# Shaping a nanobody against YigI

A phenylalanine on a helix near the start of the chain marks the binding site on YigI, a bacterial medium/long-chain acyl-CoA thioesterase. Around it lie other helical residues, a short glycine-aspartate loop and the C-terminal tail. All structures here are computed, so every effect on binding is a prediction rather than a measurement.

Target: MSELFQFGKQVLASQPFSALLGTELEAFEPGKAVLTLAVRDELKQQHGFVHGGVVSYLADNALTYAGGSVLGDSVTSEYKINYLRPALGERLTARATVLSSGQKQAVCQCEVIALNNGEERLVAVAQGTISKVEGKR

Starting nanobody: QVQLQESGGGLVQAGGSLRLSCAASGNTLSFSTVGWYRQAPGKEREFVAAINRGGIATYADSVKGRFTISRDNAKNTVYLQMNSLKPEDTAVYYCASSMLKYWGQGTQVTVSS

Co-folded model of the target and the binder:
Amino acid sequence: MSELFQFGKQVLASQPFSALLGTELEAFEPGKAVLTLAVRDELKQQHGFVHGGVVSYLADNALTYAGGSVLGDSVTSEYKINYLRPALGERLTARATVLSSGQKQAVCQCEVIALNNGEERLVAVAQGTISKVEGKR
Amino acid sequence: QVQLQESGGGLVQAGGSLRLSCAASGNTLSFSTVGWYRQAPGKEREFVAAINRGGIATYADSVKGRFTISRDNAKNTVYLQMNSLKPEDTAVYYCASSMLKYWGQGTQVTVSS
Repeated sequence: MSELFQFGKQVLASQPFSALLGTELEAFEPGKAVLTLAVRDELKQQHGFVHGGVVSYLADNALTYAGGSVLGDSVTSEYKINYLRPALGERLTARATVLSSGQKQAVCQCEVIALNNGEERLVAVAQGTISKVEGKR
Repeated sequence: QVQLQESGGGLVQAGGSLRLSCAASGNTLSFSTVGWYRQAPGKEREFVAAINRGGIATYADSVKGRFTISRDNAKNTVYLQMNSLKPEDTAVYYCASSMLKYWGQGTQVTVSS
């Protein structure tokens, strides 16, 4: 059981919005994070697809986790997402990796995958800049 | 710059208790998740317990029911109360924060049988 993985689960439990959405941490190691959530009706838009805001949230959080794995406490400065396909299925998974990092920032990428009846499809891709938080009292 | 300092370690007989403290300087623990880890000689460092900003705690199975993690945000300190100690709990105990970027230097806990 990874030290970082256990730490990341505690961080996730402190995010009320993630708790509301039912987000789970599947993997967390230096340079990589995987977040997942089960699809339920409350997360859907009017055509029955998972709302683009939910897809974007999962990518955003996964990018910040990946950046945080190398920076420590951090926030998303910016990211861009491209929605490639309707998000259909029973589960969404966001897989994020660090592309480049310095002392204060990391650039990360993320793929969002929907699992639908045993098949995985890429539904979105994102890239963003994650910035270290310098917390002082 | 964050510095973490553990204290409260020592020698104790099996069945005894110790309370470890993790004090932070240069940053506040009130907004951070803090974890306790331990490393016995010749073994990999392992997770013991963690507490998040909201006070929710998680424990390794080997210590559940015997150890309690808590936080005092006014003192910028996290505590690990260790009860019913066993020789297998003998290790150097470390606290860590900020996605494990900051670690203390460790405090030795030795449990004699």

Numbering runs sequentially along each chain, without an antibody scheme. The phenylalanine is the target's F7, initially contacted by the binder's T33, M99 and L100. Each mutant is built on, and compared with, the best design so far, called the incumbent.

## CDR1 and CDR3 around the target's F7

The first mutant combines S to N at position 32, T to L at position 33 and M to W at position 99, and is predicted to be helpful. In CDR3, W99 keeps methionine's contacts with the target's F7, V11, F28, G68 and G72, reaches Y65 and hydrogen-bonds to D73. In CDR1, L33 adds the target's Q10 to its contacts with F7 and V11, while N32 only grazes D73, as serine did. Fuller coverage of a largely nonpolar patch may explain the gain, though no single change can be credited. All three carry forward.

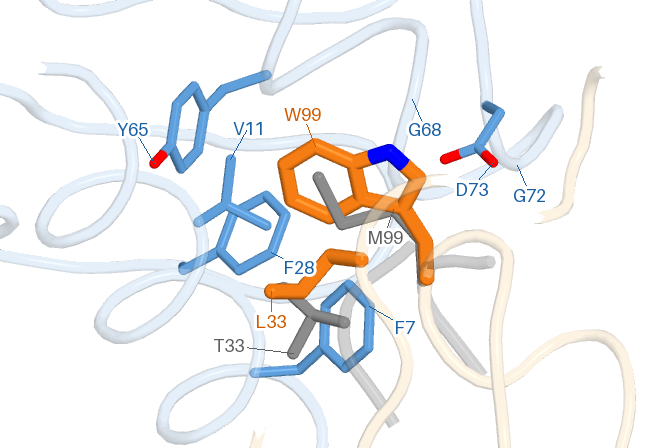
M to W at position 99 and T to L at position 33 near the target's F7, V11, F28 and D73, with old side chains gray, new ones orange and target residues blue. Throughout, dashed lines are the polar contacts of just the one model drawn; the text goes by what most predictions agree on, which may be fewer bonds.

Together, L to S at position 29, W to Y at position 99 and L to F at position 100 are predicted to be very harmful. The binder's L29 normally lies along the target's tail at V133, E134 and G135, while W99 and L100 both touch F7. The mutant yields no reliable pose, and this comparison cannot apportion the blame.

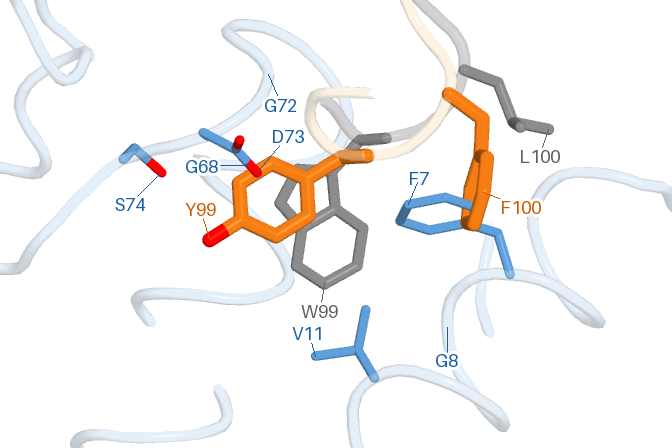
W to Y at position 99 and L to F at position 100, laid onto the earlier pose near the target's F7, V11 and D73.

For S to A at position 98, the prediction is strongly harmful. This CDR3 serine rests against the target's D73 and hydrogen-bonds to its backbone, whereas alanine only brushes F7, G72 and D73. The binder's N27 also loses its bond to the target's V133 backbone. The missing hydroxyl probably helps hold the loop in place.

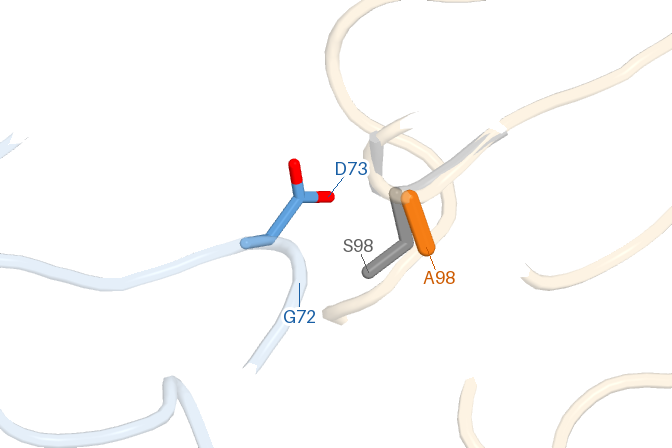
S to A at position 98, beside the target's G72 and D73.

## The target's tail and first helix

T to E at position 28 is predicted to be harmless but brings no gain, so the incumbent stays. This CDR1 threonine scarcely reaches the target's R137. Glutamate forms no salt bridge there and merely skims V133, while the binder's N27 loses its bond to the V133 backbone. A nearby opposite charge does not guarantee a pairing.

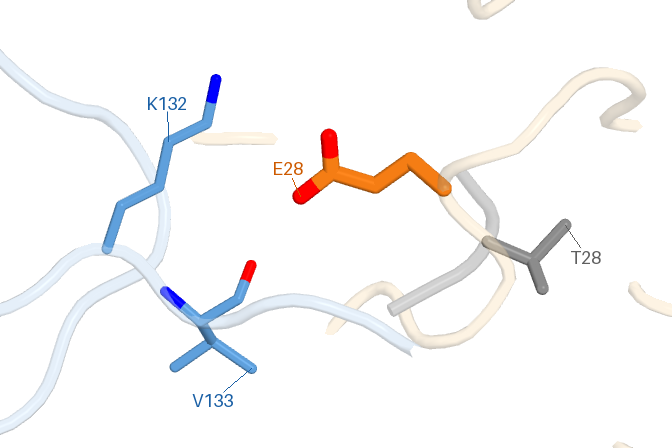
T to E at position 28 near the target's K132 and V133, with the old binder laid onto the new pose.

On its own, L to F at position 100 is predicted to be severely harmful. Leucine sits against the target's E3 and F7, but with phenylalanine no credible complex emerges. A rigid ring may not fit against this helix. This change alone could account for the earlier triple mutant's loss.

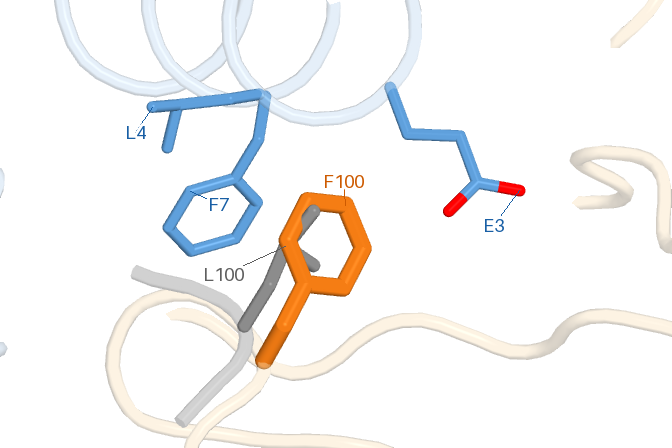
L to F at position 100, by the target's E3, L4 and F7.

The mutant with S to R at position 30 is predicted to be harmless, roughly level with the incumbent, and is not kept. Serine lightly touches the target's D73 and V133. Arginine leans on the target's R137, bringing like charges together, and the binder's N27 loses its contacts with the tail. The added packing may offset these costs.

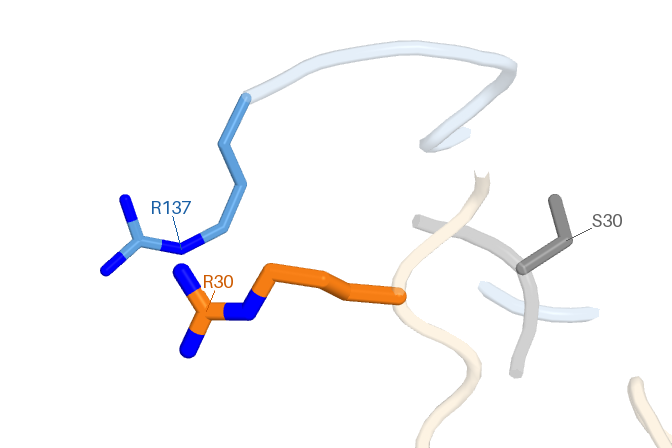
S to R at position 30 near the target's R137, with the old binder laid onto the new pose.

A very harmful effect is predicted for L to Y at position 100. Leucine's fit against the target's E3 and F7 again gives way to an uncertain pose. Tyrosine and phenylalanine behave alike, which suggests that the ring they share is the problem.

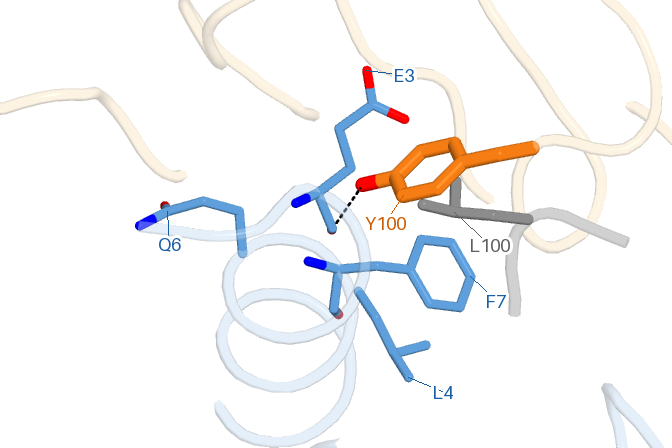
L to Y at position 100, near the target's E3, L4, Q6 and F7.

## The helical face from F7 to S14

L to V at position 33 is predicted to be harmful. Valine touches the same target residues, F7, Q10 and V11, but contacts shift elsewhere. The binder's A50 meets Q10, its I56 leaves S14, and its N27 loses hold of V133 and E134. The shorter side chain, branched close to the backbone, may seat the binder differently.

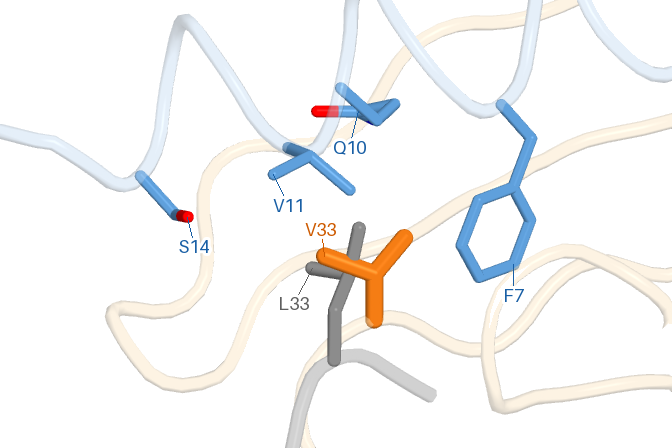
L to V at position 33, facing the target's F7, Q10, V11 and S14.

T to L at position 58 is predicted to be helpful, and this mutant becomes the incumbent. The CDR2 threonine hydrogen-bonds to the target's Q10, whereas leucine lies against both Q10 and A13. Q10 finds a new hydrogen-bond partner in the binder's framework residue Y37. The design thus appears to gain nonpolar contact without leaving the glutamine unpaired.

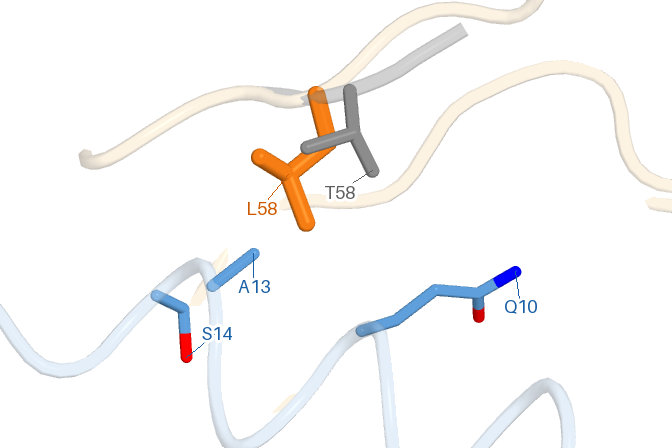
T to L at position 58, alongside the target's Q10, A13 and S14.

## CDR3 and the neighboring CDR1 contacts

With W to Y at position 99, the predicted effect is helpful, and tyrosine carries forward. It gives up the hydrogen bond to the target's D73 but retains all of tryptophan's packing partners and adds L4. The binder's L29 gains a backbone hydrogen bond with the target's G135 and contact with K136, while its Y102 bonds to K132. The smaller ring may let the whole interface settle more closely. This change was also in the earlier harmful triple, a reminder that a group's outcome says little about each member.

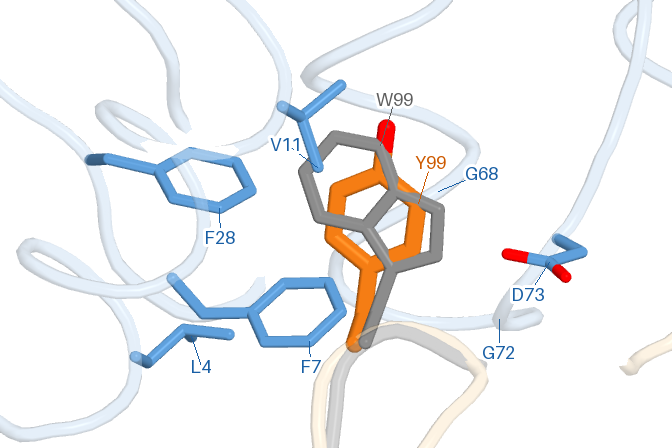
W to Y at position 99, among the target's L4, F7, V11, F28 and D73.

The combination of L to A at position 29, S to H at position 30 and Y to L at position 99 is predicted to be highly harmful. Where the binder's L29 spans the target's V133 through R137, alanine touches only V133. H30 preserves serine's bond to the V133 backbone and packs against V133 and K132. L99 keeps the target's F7, F28, G68 and G72 but loses L4, V11, Y65 and D73. Both patches thin out at once, so their costs cannot be separated.

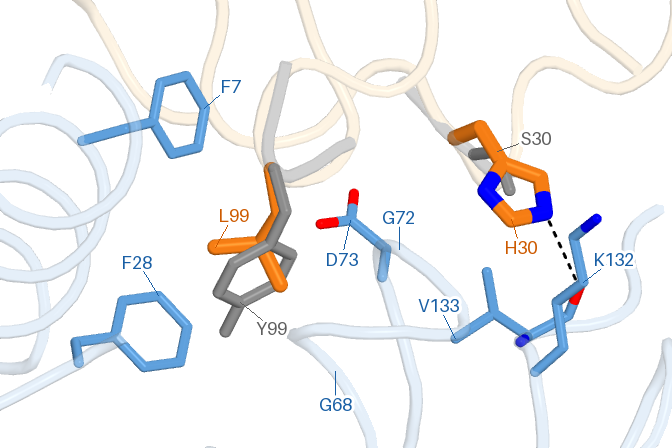
Y to L at position 99 and S to H at position 30, near the target's F7, F28, K132 and V133.

Taken alone, Y to L at position 99 is also predicted to be very harmful. Tyrosine bridges the target's first helix, F28 and the region from Y65 to D73, whereas the leucine mutant has no dependable pose. Hydrophobicity alone seems insufficient, and leucine probably lacks the reach and flat face of the ring.

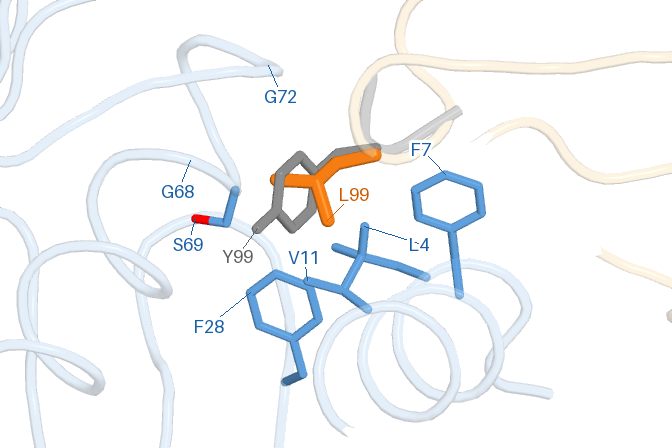
Y to L at position 99, amid the target's L4, F7, V11, F28 and G68.

L to I at position 100 is predicted to be harmful, though less so than the aromatics. Isoleucine retains the target's E3 and F7 and adds L4, but its neighbors rearrange. The binder's K101 trades packing on the target's L71 and G72 for a bond to the L71 backbone and approaches the like-charged K132, which loses its bond with the binder's Y102. Moving the branch point seems to disturb the rest of CDR3.

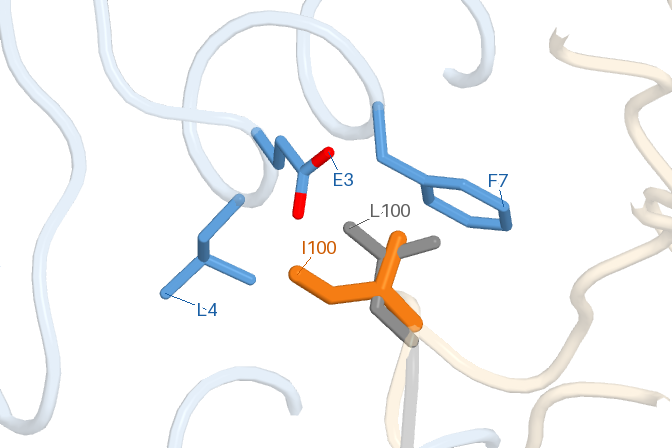
L to I at position 100, against the target's E3, L4 and F7.

A similar swap, L to I at position 33, comes out strongly harmful in the prediction. Local contacts with the target's F7, Q10 and V11 persist, yet the binder's T28 and L29 lose their backbone bonds with G135, and L29 leaves K136. Like valine, isoleucine branches at the beta carbon, which may shift CDR1 along the tail.

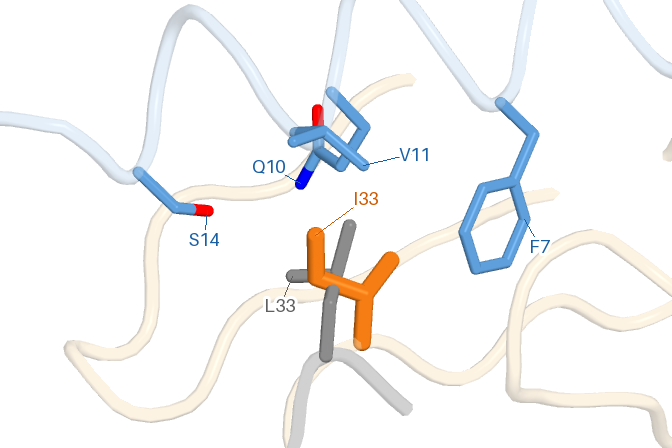
L to I at position 33, opposite the target's F7, Q10, V11 and S14.

## The target's D73 loop and its surroundings

N to G at position 32 is predicted to be harmless, with no advantage over the incumbent, so asparagine stays. Both residues hydrogen-bond to the target's D73 through their own backbone, which likely explains why the side chain is dispensable. The binder's L29 loses contact with the target's K136 at little apparent cost.

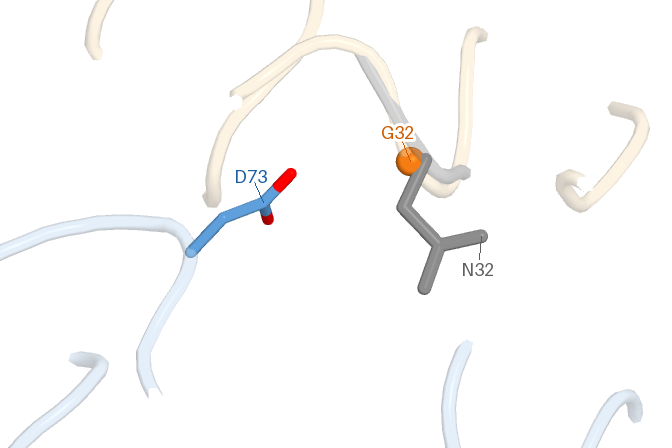
N to G at position 32, next to the target's D73.

The prediction for S to N at position 98 is very harmful. Asparagine still touches the target's D73 and bonds to its backbone, but CDR1 suffers. The binder's N32 loses its bond to D73, and L29 and S30 lose contacts with the target's V133. Read alongside alanine, this suggests the position needs a hydrogen-bonding group that is also small.

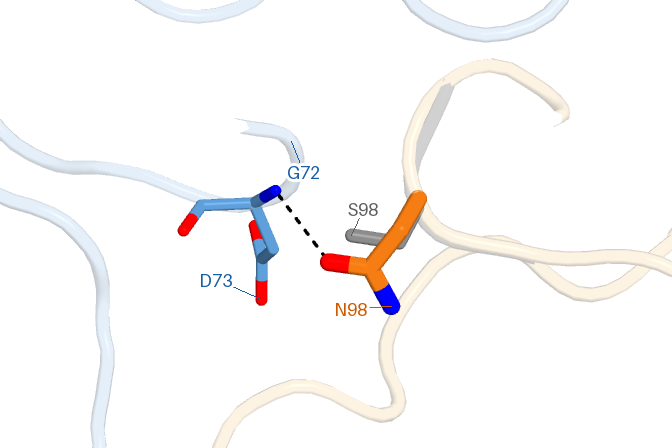
S to N at position 98, close to the target's G72 and D73.

Y to S at position 99 is predicted to be severely harmful. Tyrosine's broad contact around the target's F7, V11 and F28 is replaced by a complex that cannot be placed with confidence. Serine keeps a hydroxyl but has almost no nonpolar surface, again pointing to the importance of the ring.

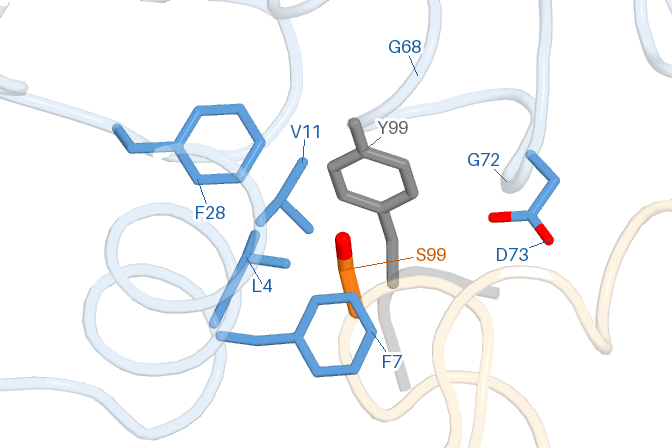
Y to S at position 99, laid onto the earlier pose among the target's L4, F7, V11 and F28.

A mutant joining T to S at position 28, R to G at position 53 and Y to R at position 102 is predicted to be very harmful. In the incumbent, T28 bonds to the backbone of the target's G135 and R137, the CDR2 residue R53 hardly touches R137, and Y102 bonds to the target's K132. No trustworthy pose results. Arginine near K132 could be repelled, but none of these changes is isolated.

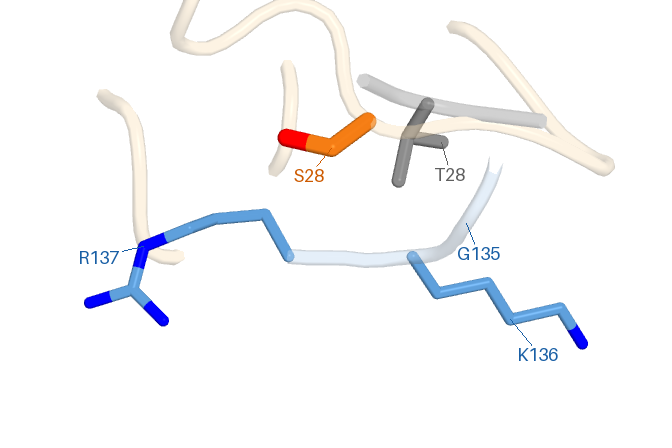
T to S at position 28, laid onto the earlier pose near the target's G135, K136 and R137.

## What YigI wants from a binder

The best design overall is the incumbent carrying N32, L33, L58 and Y99. It has a confidently modeled interface and is predicted to be far better than the start.

Final nanobody: QVQLQESGGGLVQAGGSLRLSCAASGNTLSFNLVGWYRQAPGKEREFVAAINRGGIALYADSVKGRFTISRDNAKNTVYLQMNSLKPEDTAVYYCASSYLKYWGQGTQVTVSS

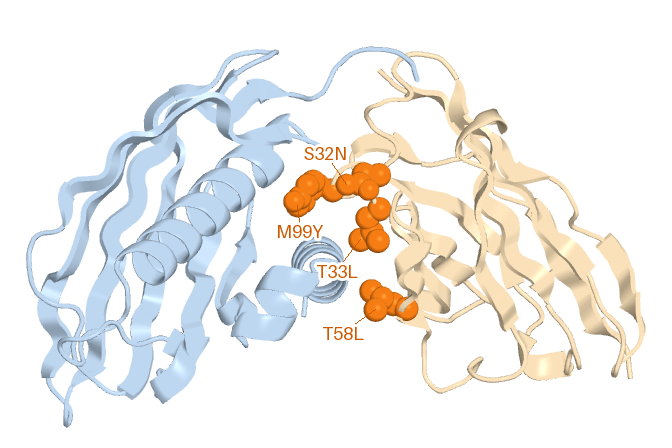
The whole final complex, with the target pale blue, the binder pale orange and side chains that differ from the start shown as orange spheres.

The predictions favor an aromatic at binder position 99, tyrosine ahead of tryptophan, filling the patch around the target's F7, V11 and F28. They favor leucine at 33 and 100 on either side, leucine at 58 against the target's Q10 and A13, and a small serine at 98 bonding to the D73 backbone.

Binder residues 27 to 30 hold the target's tail, largely through hydrogen bonds to its backbone, with L29 lying along it. The binder's R45 pairs with the target's E3, and its Y102 with K132. Position 32 tolerates glycine, while glutamate at 28 or arginine at 30 brings no predicted gain in the earlier incumbent.

The predictions argue against leucine or serine at 99, phenylalanine or tyrosine at 100, and alanine or asparagine at 98. They also disfavor valine or isoleucine at 33 and isoleucine at 100, which keep their local contacts yet unsettle others across the interface.